# Reading a nanobody interface with phosducin-like protein 2

The target is the phosducin domain of Drosophila melanogaster phosducin-like protein 2: QRDKKIDDMSLDELDELEDSEDEAVLEQYRQRRIAEMRATAEKARFGSVREISGQDYVNEVTKAGEGIWVVLHLYANGVPLCALIHHHMQQLAVRFPQTKFVRSVATTCIPNFPEKNLPTIFIYHEGALRKQYIGPLELRGDKLTAEELEFMLGQAGAVPT

The starting binder is a 117-residue nanobody: EVQLVESGGGLVQPGGSLTLSCAASGFIERHNIRAWYRQAPGKKRELVAYILLENIINYMKSVKGRFTISRDNAKNSVYLQMNSLRAEDTAVYYCAAWDISGEPDYWGQGTLVTVSS

Structure prediction before any mutation:
Amino acid sequence: QRDKKIDDMSLDELDELEDSEDEAVLEQYRQRRIAEMRATAEKARFGSVREISGQDYVNEVTKAGEGIWVVLHLYANGVPLCALIHHHMQQLAVRFPQTKFVRSVATTCIPNFPEKNLPTIFIYHEGALRKQYIGPLELRGDKLTAEELEFMLGQAGAVPT
Amino acid sequence: EVQLVESGGGLVQPGGSLTLSCAASGFIERHNIRAWYRQAPGKKRELVAYILLENIINYMKSVKGRFTISRDNAKNSVYLQMNSLRAEDTAVYYCAAWDISGEPDYWGQGTLVTVSS
Repeated sequence: QRDKKIDDMSLDELDELEDSEDEAVLEQYRQRRIAEMRATAEKARFGSVREISGQDYVNEVTKAGEGIWVVLHLYANGVPLCALIHHHMQQLAVRFPQTKFVRSVATTCIPNFPEKNLPTIFIYHEGALRKQYIGPLELRGDKLTAEELEFMLGQAGAVPT
Repeated sequence: EVQLVESGGGLVQPGGSLTLSCAASGFIERHNIRAWYRQAPGKKRELVAYILLENIINYMKSVKGRFTISRDNAKNSVYLQMNSLRAEDTAVYYCAAWDISGEPDYWGQGTLVTVSS
């Protein structure tokens, strides 16, 4: 009964178990669960930048799936750097089909989001925000290359290095 | 299960100041927008200010320069400092929170601010 319960536990649930359990057994279960999550993420095949809106956020971003990295681009039409970011992300989405790339018009997510803060990139893993890049200065302005964006995403964990 | 509780409303003379506080309890998403709305009698509820994360802030035009929104994540609280109050600022002020899903998920009960001589 305990073994069946432990096999069903999430990583967070395993971390909350008291030290009265055999530490070697708990570490074995933890490592097995991590390997299962990695295998699931490696099977994911996205391949493009999906357009969403604020109402899609929970289903597409925070509940994207175990082990899935999500790169969310908040943008506005008519902002040149947003178009550049989208162009780079389309290329990266093909190269890294295990990473979920989405974009949304920012004002569908955040009322009156200031244009000066666009583009904004949020990076999630399993519902948790891991990294953020807000506005042109954090994204190197109009000089950003696909290789530089790939490096930044890799440093955050969203693509392999 | 998230509860937002406002405090700090009251009666104040024109030109005066008030600080509104909003404490959150329950499950709080780390990546959320905290906002103040207000509703004057006979008017629609309107967005006064929001703060996303710790540094993306927006105000409605009529309060910019007079009101300041801030947050303290250690206390799960958001504040609205209101200076140079005017009669048209009279309203019930509501604290709100959401996680960039387009509209608030959670609302407080409201706190009345009356600006009258």

The site combines target helix residues Y57 and C109, a loop running from I110 through P114 to N117, and strand residues F122, L129, Q132 and I134. All three of the nanobody's binding loops, CDR1, CDR2 and CDR3, reach it. Numbering is sequential along each chain and follows no antibody scheme. However plausible they look, the structures and binding effects here are computed, not measured.

Each variant is built on and compared with the working design, the best so far.

## D to V at position 99, I to E at position 100, S to T at position 101

In CDR3, D99 hydrogen-bonds to target Y57, I100 packs against target Y57, C109, I110 and F122, and S101 grazes the surface. Is this variant a gain, a loss or neutral?

Result: A large predicted loss, with no reliable binding pose. A charge among hydrophobic residues is a likely cause, although glutamate is not tested alone.

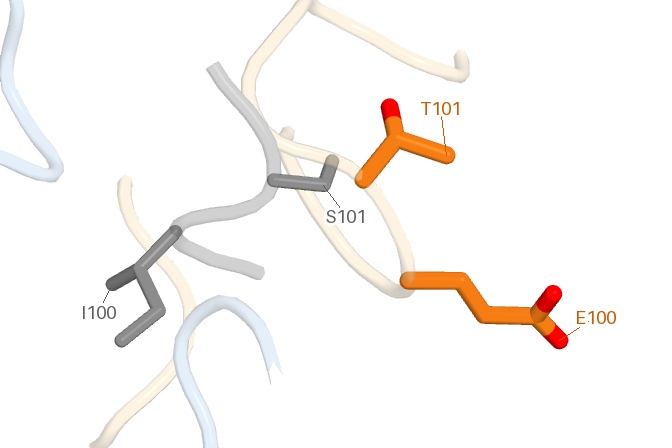
I to E at position 100 and S to T at position 101, with the old binder overlaid on the new pose, old side chains gray, new ones orange, and target residues (blue elsewhere) out of drawing range. Throughout, dashed lines are the polar contacts of just the one model drawn; the discussion ignores those that don't recur across predictions.

## I to H at position 100

Here only binder I100 changes, in its hydrophobic patch around target Y57 and F122. Would dropping this variant mean missing a better binder?

Result: No, predicted binding declines sharply, and no convincing complex forms. The patch probably suits an aliphatic side chain better than a polar ring.

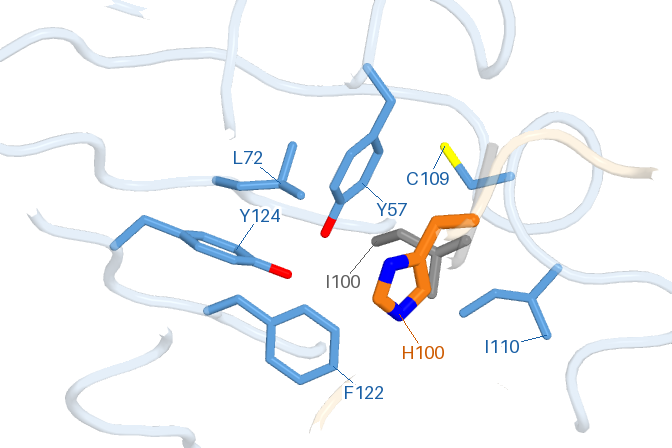
I to H at position 100, with target Y57, C109, I110 and F122.

## H to Y at position 31, D to S at position 99

H31 in CDR1 rests on target L129, while binder D99 both packs against and hydrogen-bonds to target Y57. What happens to binding?

Result: Predicted binding decreases. Binder Y31 finds no stable partner, and S99 keeps the packing without the hydrogen bond. Binder L53 also leaves target F122. These losses may outweigh new packing against target N112 and P114.

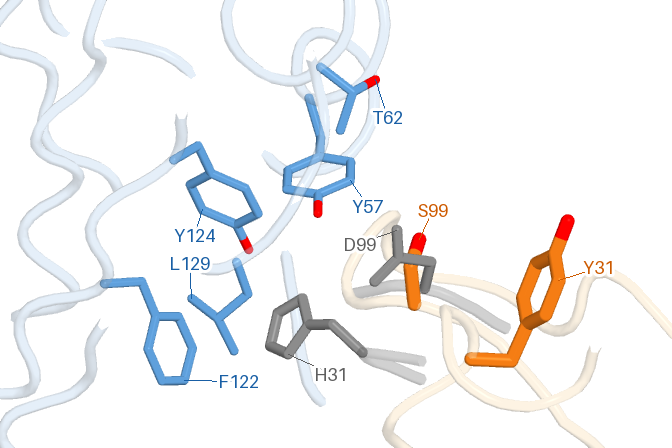
H to Y at position 31 and D to S at position 99, with target Y57, F122 and L129.

## N to W at position 55

N55 in CDR2 only brushes target I134. What does tryptophan here do to affinity?

Result: It greatly reduces predicted affinity and leaves the pose uncertain. A light contact need not mean spare room: the large ring may crowd the target or distort the binder's loop.

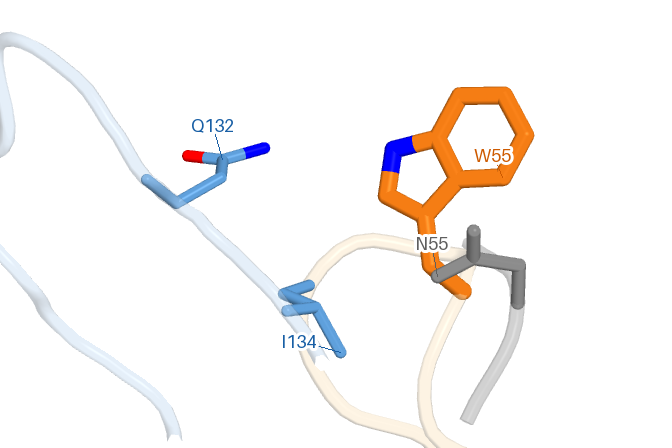
N to W at position 55, with target Q132 and I134.

## L to I at position 53, N to Y at position 58, D to Y at position 99

Binder L53 lies against target F122 and Q132, N58 hydrogen-bonds to the backbone of target N112, and D99 bonds to target Y57. Could these substitutions cost the binder some grip?

Result: Yes, the modelled grip loosens severely, with no dependable pose. Replacing two small hydrogen-bonding residues with bulky rings may be responsible, but so may the altered branching at position 53.

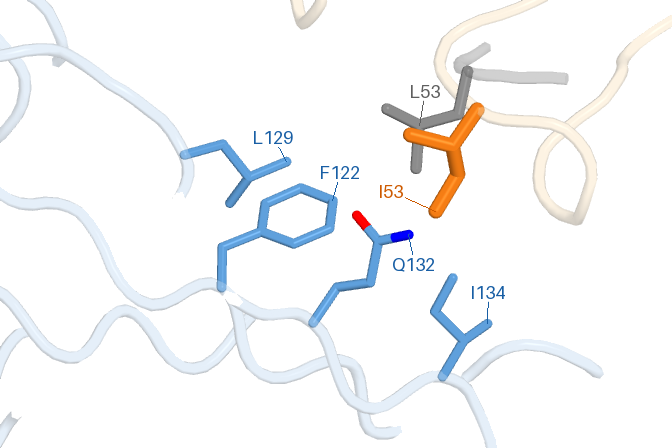
L to I at position 53, with target F122, L129, Q132 and I134.

## N to P at position 32, D to I at position 99

N32 in CDR1 has no lasting target contact, whereas binder D99 bonds to target Y57. With both swapped, does the binder hold on any differently?

Result: Yes, it is predicted to lose much of its hold, and it cannot be placed reliably. Proline could reshape CDR1, and isoleucine cannot make a side-chain hydrogen bond. This variant alone cannot separate the effects.

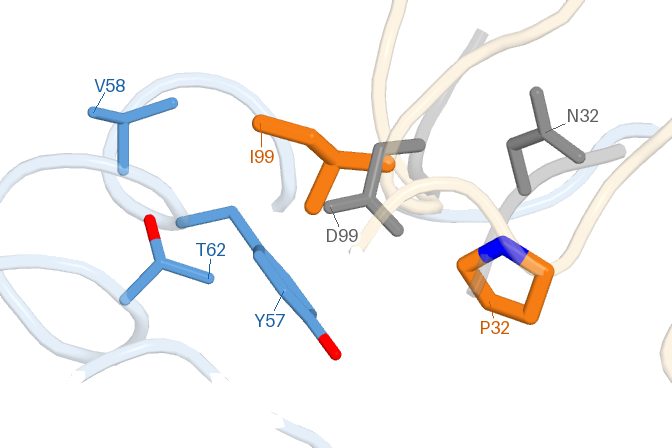
N to P at position 32 and D to I at position 99, with target Y57, V58 and T62.

## H to Y at position 31, I to F at position 56, N to H at position 58

Binder H31 touches target L129. In CDR2, I56 nestles among target F113, N117 and I134, and N58 bonds to the target backbone at N112. Gain, loss or neutral?

Result: A large computed loss, without a trustworthy pose. All three side chains grow, so crowding is plausible, though no single substitution can be blamed.

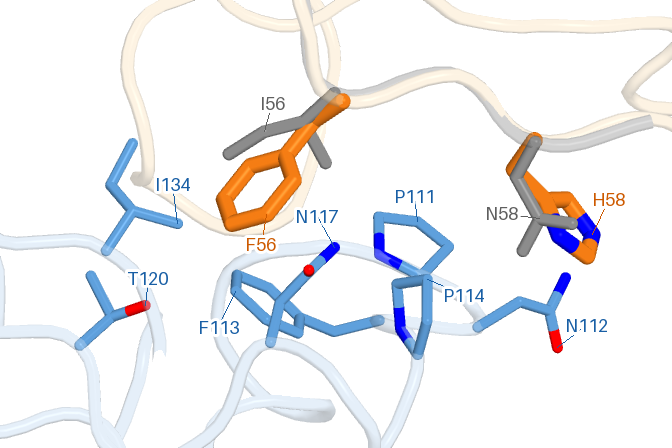
I to F at position 56 and N to H at position 58, with target N112, F113, N117 and I134.

## D to I at position 99

Now binder D99, the hydrogen-bonding partner of target Y57, changes alone. Would setting this variant aside lose us a better binder?

Result: No, predicted binding is about the same, and the working design stays. Binder I99 makes no steady contact and G102 loses its backbone bond to target C109, while CDR2 gains packing on target P111, N112 and P114, perhaps in compensation. The aspartate's hydrogen bond thus looks dispensable, and the earlier loss with P32 points to the proline or the pairing.

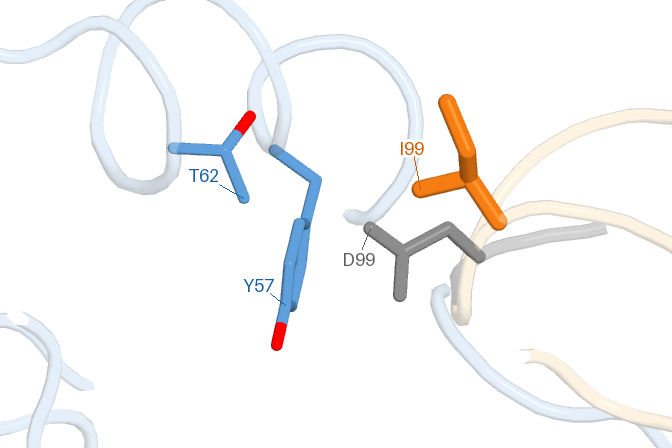
D to I at position 99, with target Y57 and T62.

## I to T at position 57

Binder I57 sits between two contact residues of CDR2 but has no consistent target partner itself. What happens to binding with threonine there?

Result: Predicted binding increases slightly, and this becomes the working design. Binder T57 skims target P114, and neighbouring N58 adds packing against target N112. The benefit may be indirect, through a small settling of the loop.

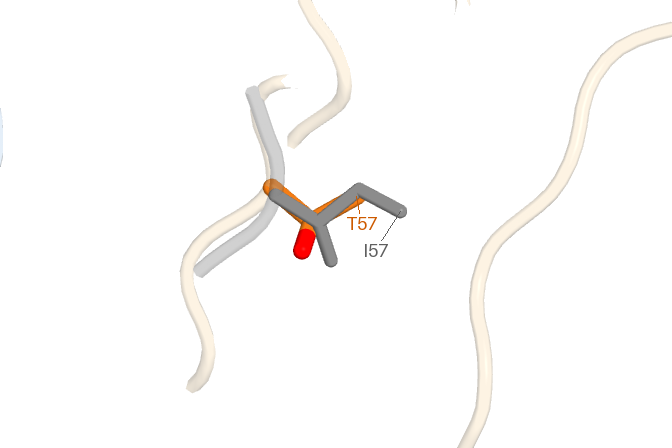
I to T at position 57, with no target residue near enough to draw.

## N to S at position 55, N to S at position 58, I to L at position 100

Binder N55 now lacks a steady contact, N58 bonds to and packs against target N112, and I100 meets target Y57, C109, I110 and F122. What do these substitutions do to affinity?

Result: They raise predicted affinity greatly, and all three are carried forward. Binder S55 brushes target I134, S58 keeps the backbone bond, and L100 keeps its partners except target I110. Elsewhere, binder Y50 gains a bond to the backbone of target N112, L52 reaches target F122, and L53 reaches target L129, while some packing on target Y57, P111 and Q132 goes. Smaller polar residues and a differently branched hydrophobic one may let the loops seat better, but the credit belongs to the set.

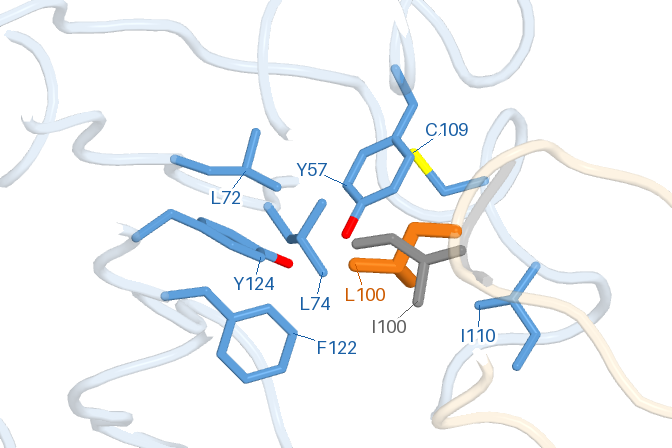
I to L at position 100, with target Y57, L72, L74, C109 and F122.

## N to P at position 32, W to G at position 98

Binder N32 now grazes target L129, and W98 in CDR3 only skims target C109, I110 and P111. Could replacing them weaken the grip?

Result: No, the predicted grip tightens, and both substitutions join the working design. Neither new residue holds a target contact. Binder R30 gains a bond to the backbone of target E126, L53 regains target Q132, and S58 meets target P114, although binder Y50, D99 and G102 each lose a hydrogen bond. The loops probably rearrange. Since P32 earlier accompanies a large loss, its effect seems to depend on its surroundings.

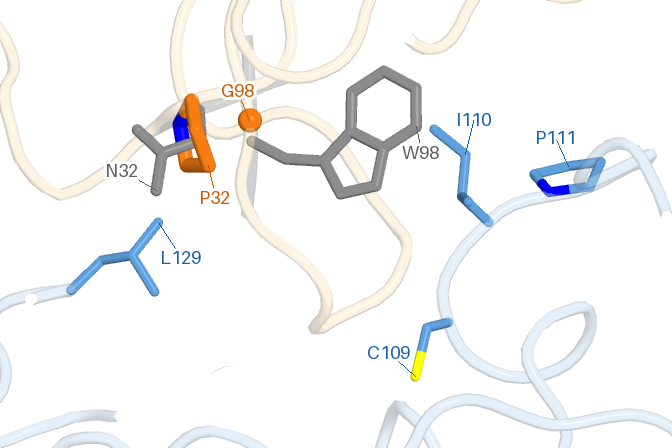
N to P at position 32 and W to G at position 98, with target C109, I110, P111 and L129.

## I to Y at position 33, L to I at position 100

I33 in CDR1 leans on target I110, and binder L100 on target Y57, C109 and F122. Does this variant hold the target any differently?

Result: Yes, its predicted hold is far weaker. Binder Y33 has no stable contact, I100 trades target C109 for L129, and R30 and L47 lose their partners, though L52 picks up target I110. Tyrosine may fit poorly and displace the binder, and the change at position 100 may contribute.

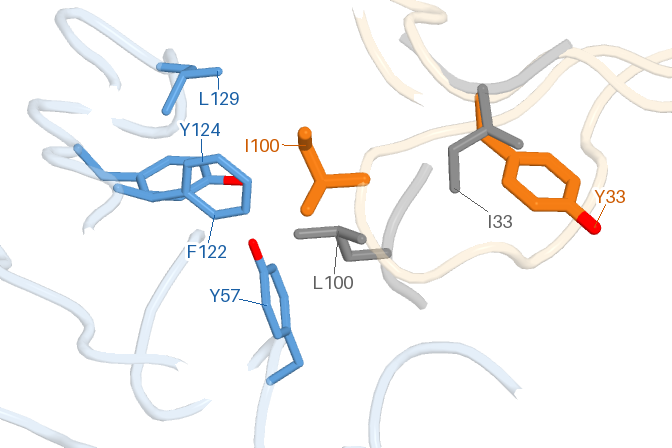
I to Y at position 33 and L to I at position 100, the old binder overlaid on the new pose, with target Y57, F122, Y124 and L129.

## I to N at position 56, S to Q at position 101, G to I at position 102

Binder I56 contacts target F113, P114, N117 and I134. In CDR3, S101 rests on target Y57 and G102 lightly touches target C109. Do we call this variant a gain, a loss or neutral?

Result: A large predicted loss, with no credible pose. Asparagine may weaken hydrophobic packing, while the larger residues may crowd CDR3.

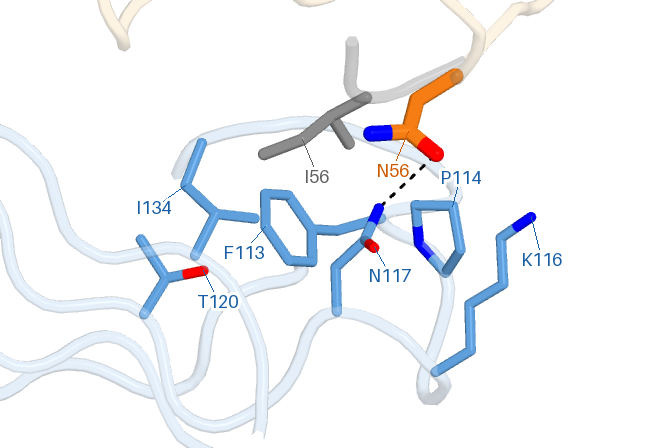
I to N at position 56, with target F113, P114, N117 and I134.

## L to N at position 53, T to W at position 57, L to Y at position 100

Binder L53 covers target F122, L129 and Q132, T57 grazes target P114, and L100 fills the patch beside target Y57. Would discarding this variant mean overlooking a better binder?

Result: No, computed binding falls steeply, and the pose is unresolved. Both leucines contact target F122, so making one polar and the other bulky plausibly disrupts that shared packing. The tryptophan's part is unknown.

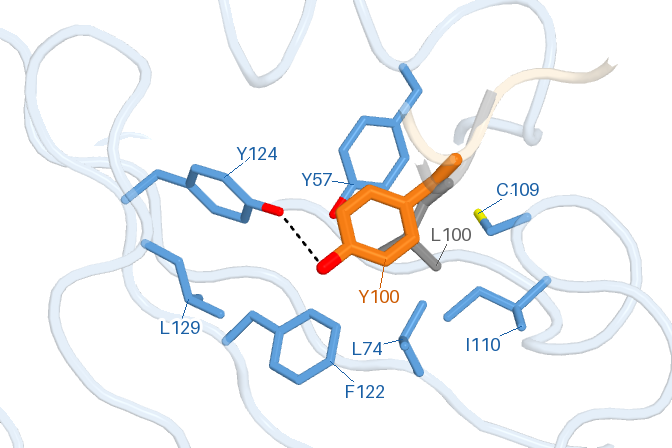
L to Y at position 100, with target Y57, C109, F122 and Y124.

## L to I at position 53, L to W at position 100

Binder L53 and L100, both against target F122, now receive replacements that remain hydrophobic. What happens to binding?

Result: Predicted binding decreases greatly, with no reliable placement. Hydrophobicity alone appears insufficient: tryptophan may be too large, and isoleucine branches closer to the backbone than leucine does.

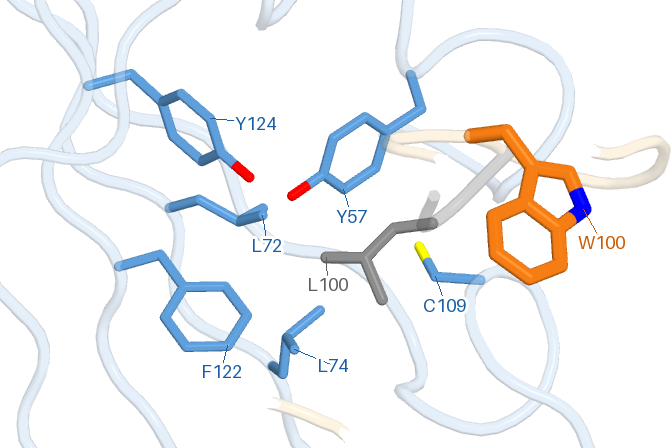
L to W at position 100, with target Y57, L72, L74 and F122.

## I to W at position 33, L to V at position 100

Binder I33 touches target I110, while L100 spans target Y57, C109 and F122. What does enlarging one and shortening the other do to affinity?

Result: It reduces predicted affinity. Binder W33 meets target P111 instead, and V100 retains only target F122. Binder R30 and L47 lose contacts, while Y50 and L52 gain some. Valine is probably too short to span the patch, though tryptophan may share the blame.

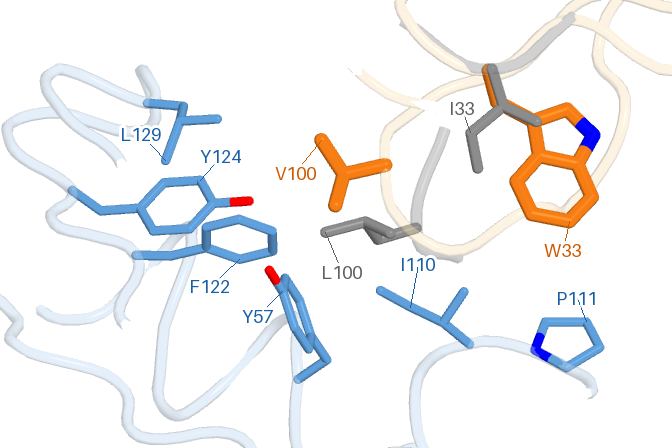
I to W at position 33 and L to V at position 100, the old binder overlaid on the new pose, with target Y57, I110, P111 and F122.

## D to P at position 99, L to I at position 100

Binder D99 and L100 both press on target Y57, and the leucine also reaches target C109 and F122. Could this pair of substitutions cost some grip?

Result: Yes, the modelled grip loosens greatly. Binder P99 only grazes target Y57, and I100 exchanges target C109 for I110. Binder S101 gains contacts with target G54 and C109, but L47, L53 and S58 each lose packing. Proline's rigid backbone, isoleucine's branching or both may shift how the binder sits.

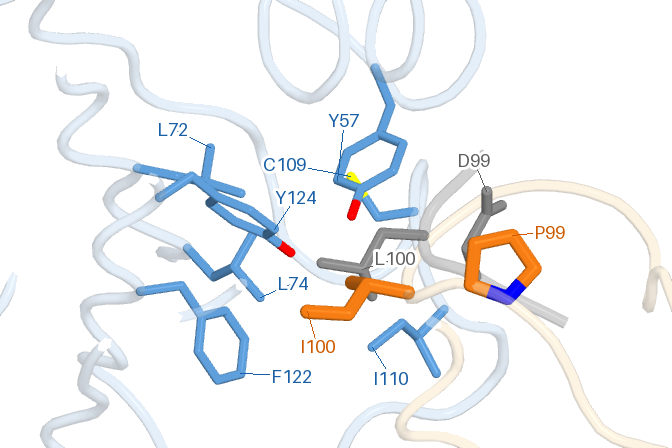
D to P at position 99 and L to I at position 100, with target Y57, C109, I110 and F122.

## What does this target want from a binder?

The best design carries P32, S55, T57, S58, G98 and L100. It has a confidently modelled interface and is predicted to bind far better than the start: EVQLVESGGGLVQPGGSLTLSCAASGFIERHPIRAWYRQAPGKKRELVAYILLESITSYMKSVKGRFTISRDNAKNSVYLQMNSLRAEDTAVYYCAAGDLSGEPDYWGQGTLVTVSS

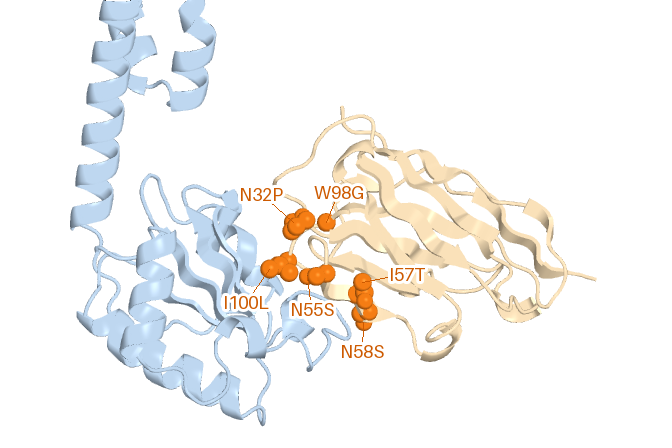
The whole final complex, with the target pale blue, the binder pale orange and side chains that differ from the start as orange spheres.

The predictions favor medium-sized aliphatic side chains at the core of the interface. Binder L100 meets target Y57, C109 and F122, binder L52 and L53 also cover F122, binder I56 lies against target F113, P114, N117 and I134, and binder I33 rests on target I110. Leucine looks best at position 100, although it is never isolated from other substitutions.

Around this core, the predictions favor hydrogen bonds to the target's backbone: from binder R30 to target E126, Y50 to target P111 and F113, and S58 to target N112. Framework L47 adds packing on target P111, as binder D99 and S101 do on target Y57. Small polar residues appear to suit binder positions 55, 57 and 58, while P32 and G98 are supported only as a pair.

The clearest things to avoid are histidine at binder position 100 and tryptophan at 55, each predicted to be very harmful alone. With less certainty, the combined variants argue against charge or large rings at 100, aromatic residues at 33, 56 and 58, polar residues at 53 and 56, isoleucine at 53 and proline at 99.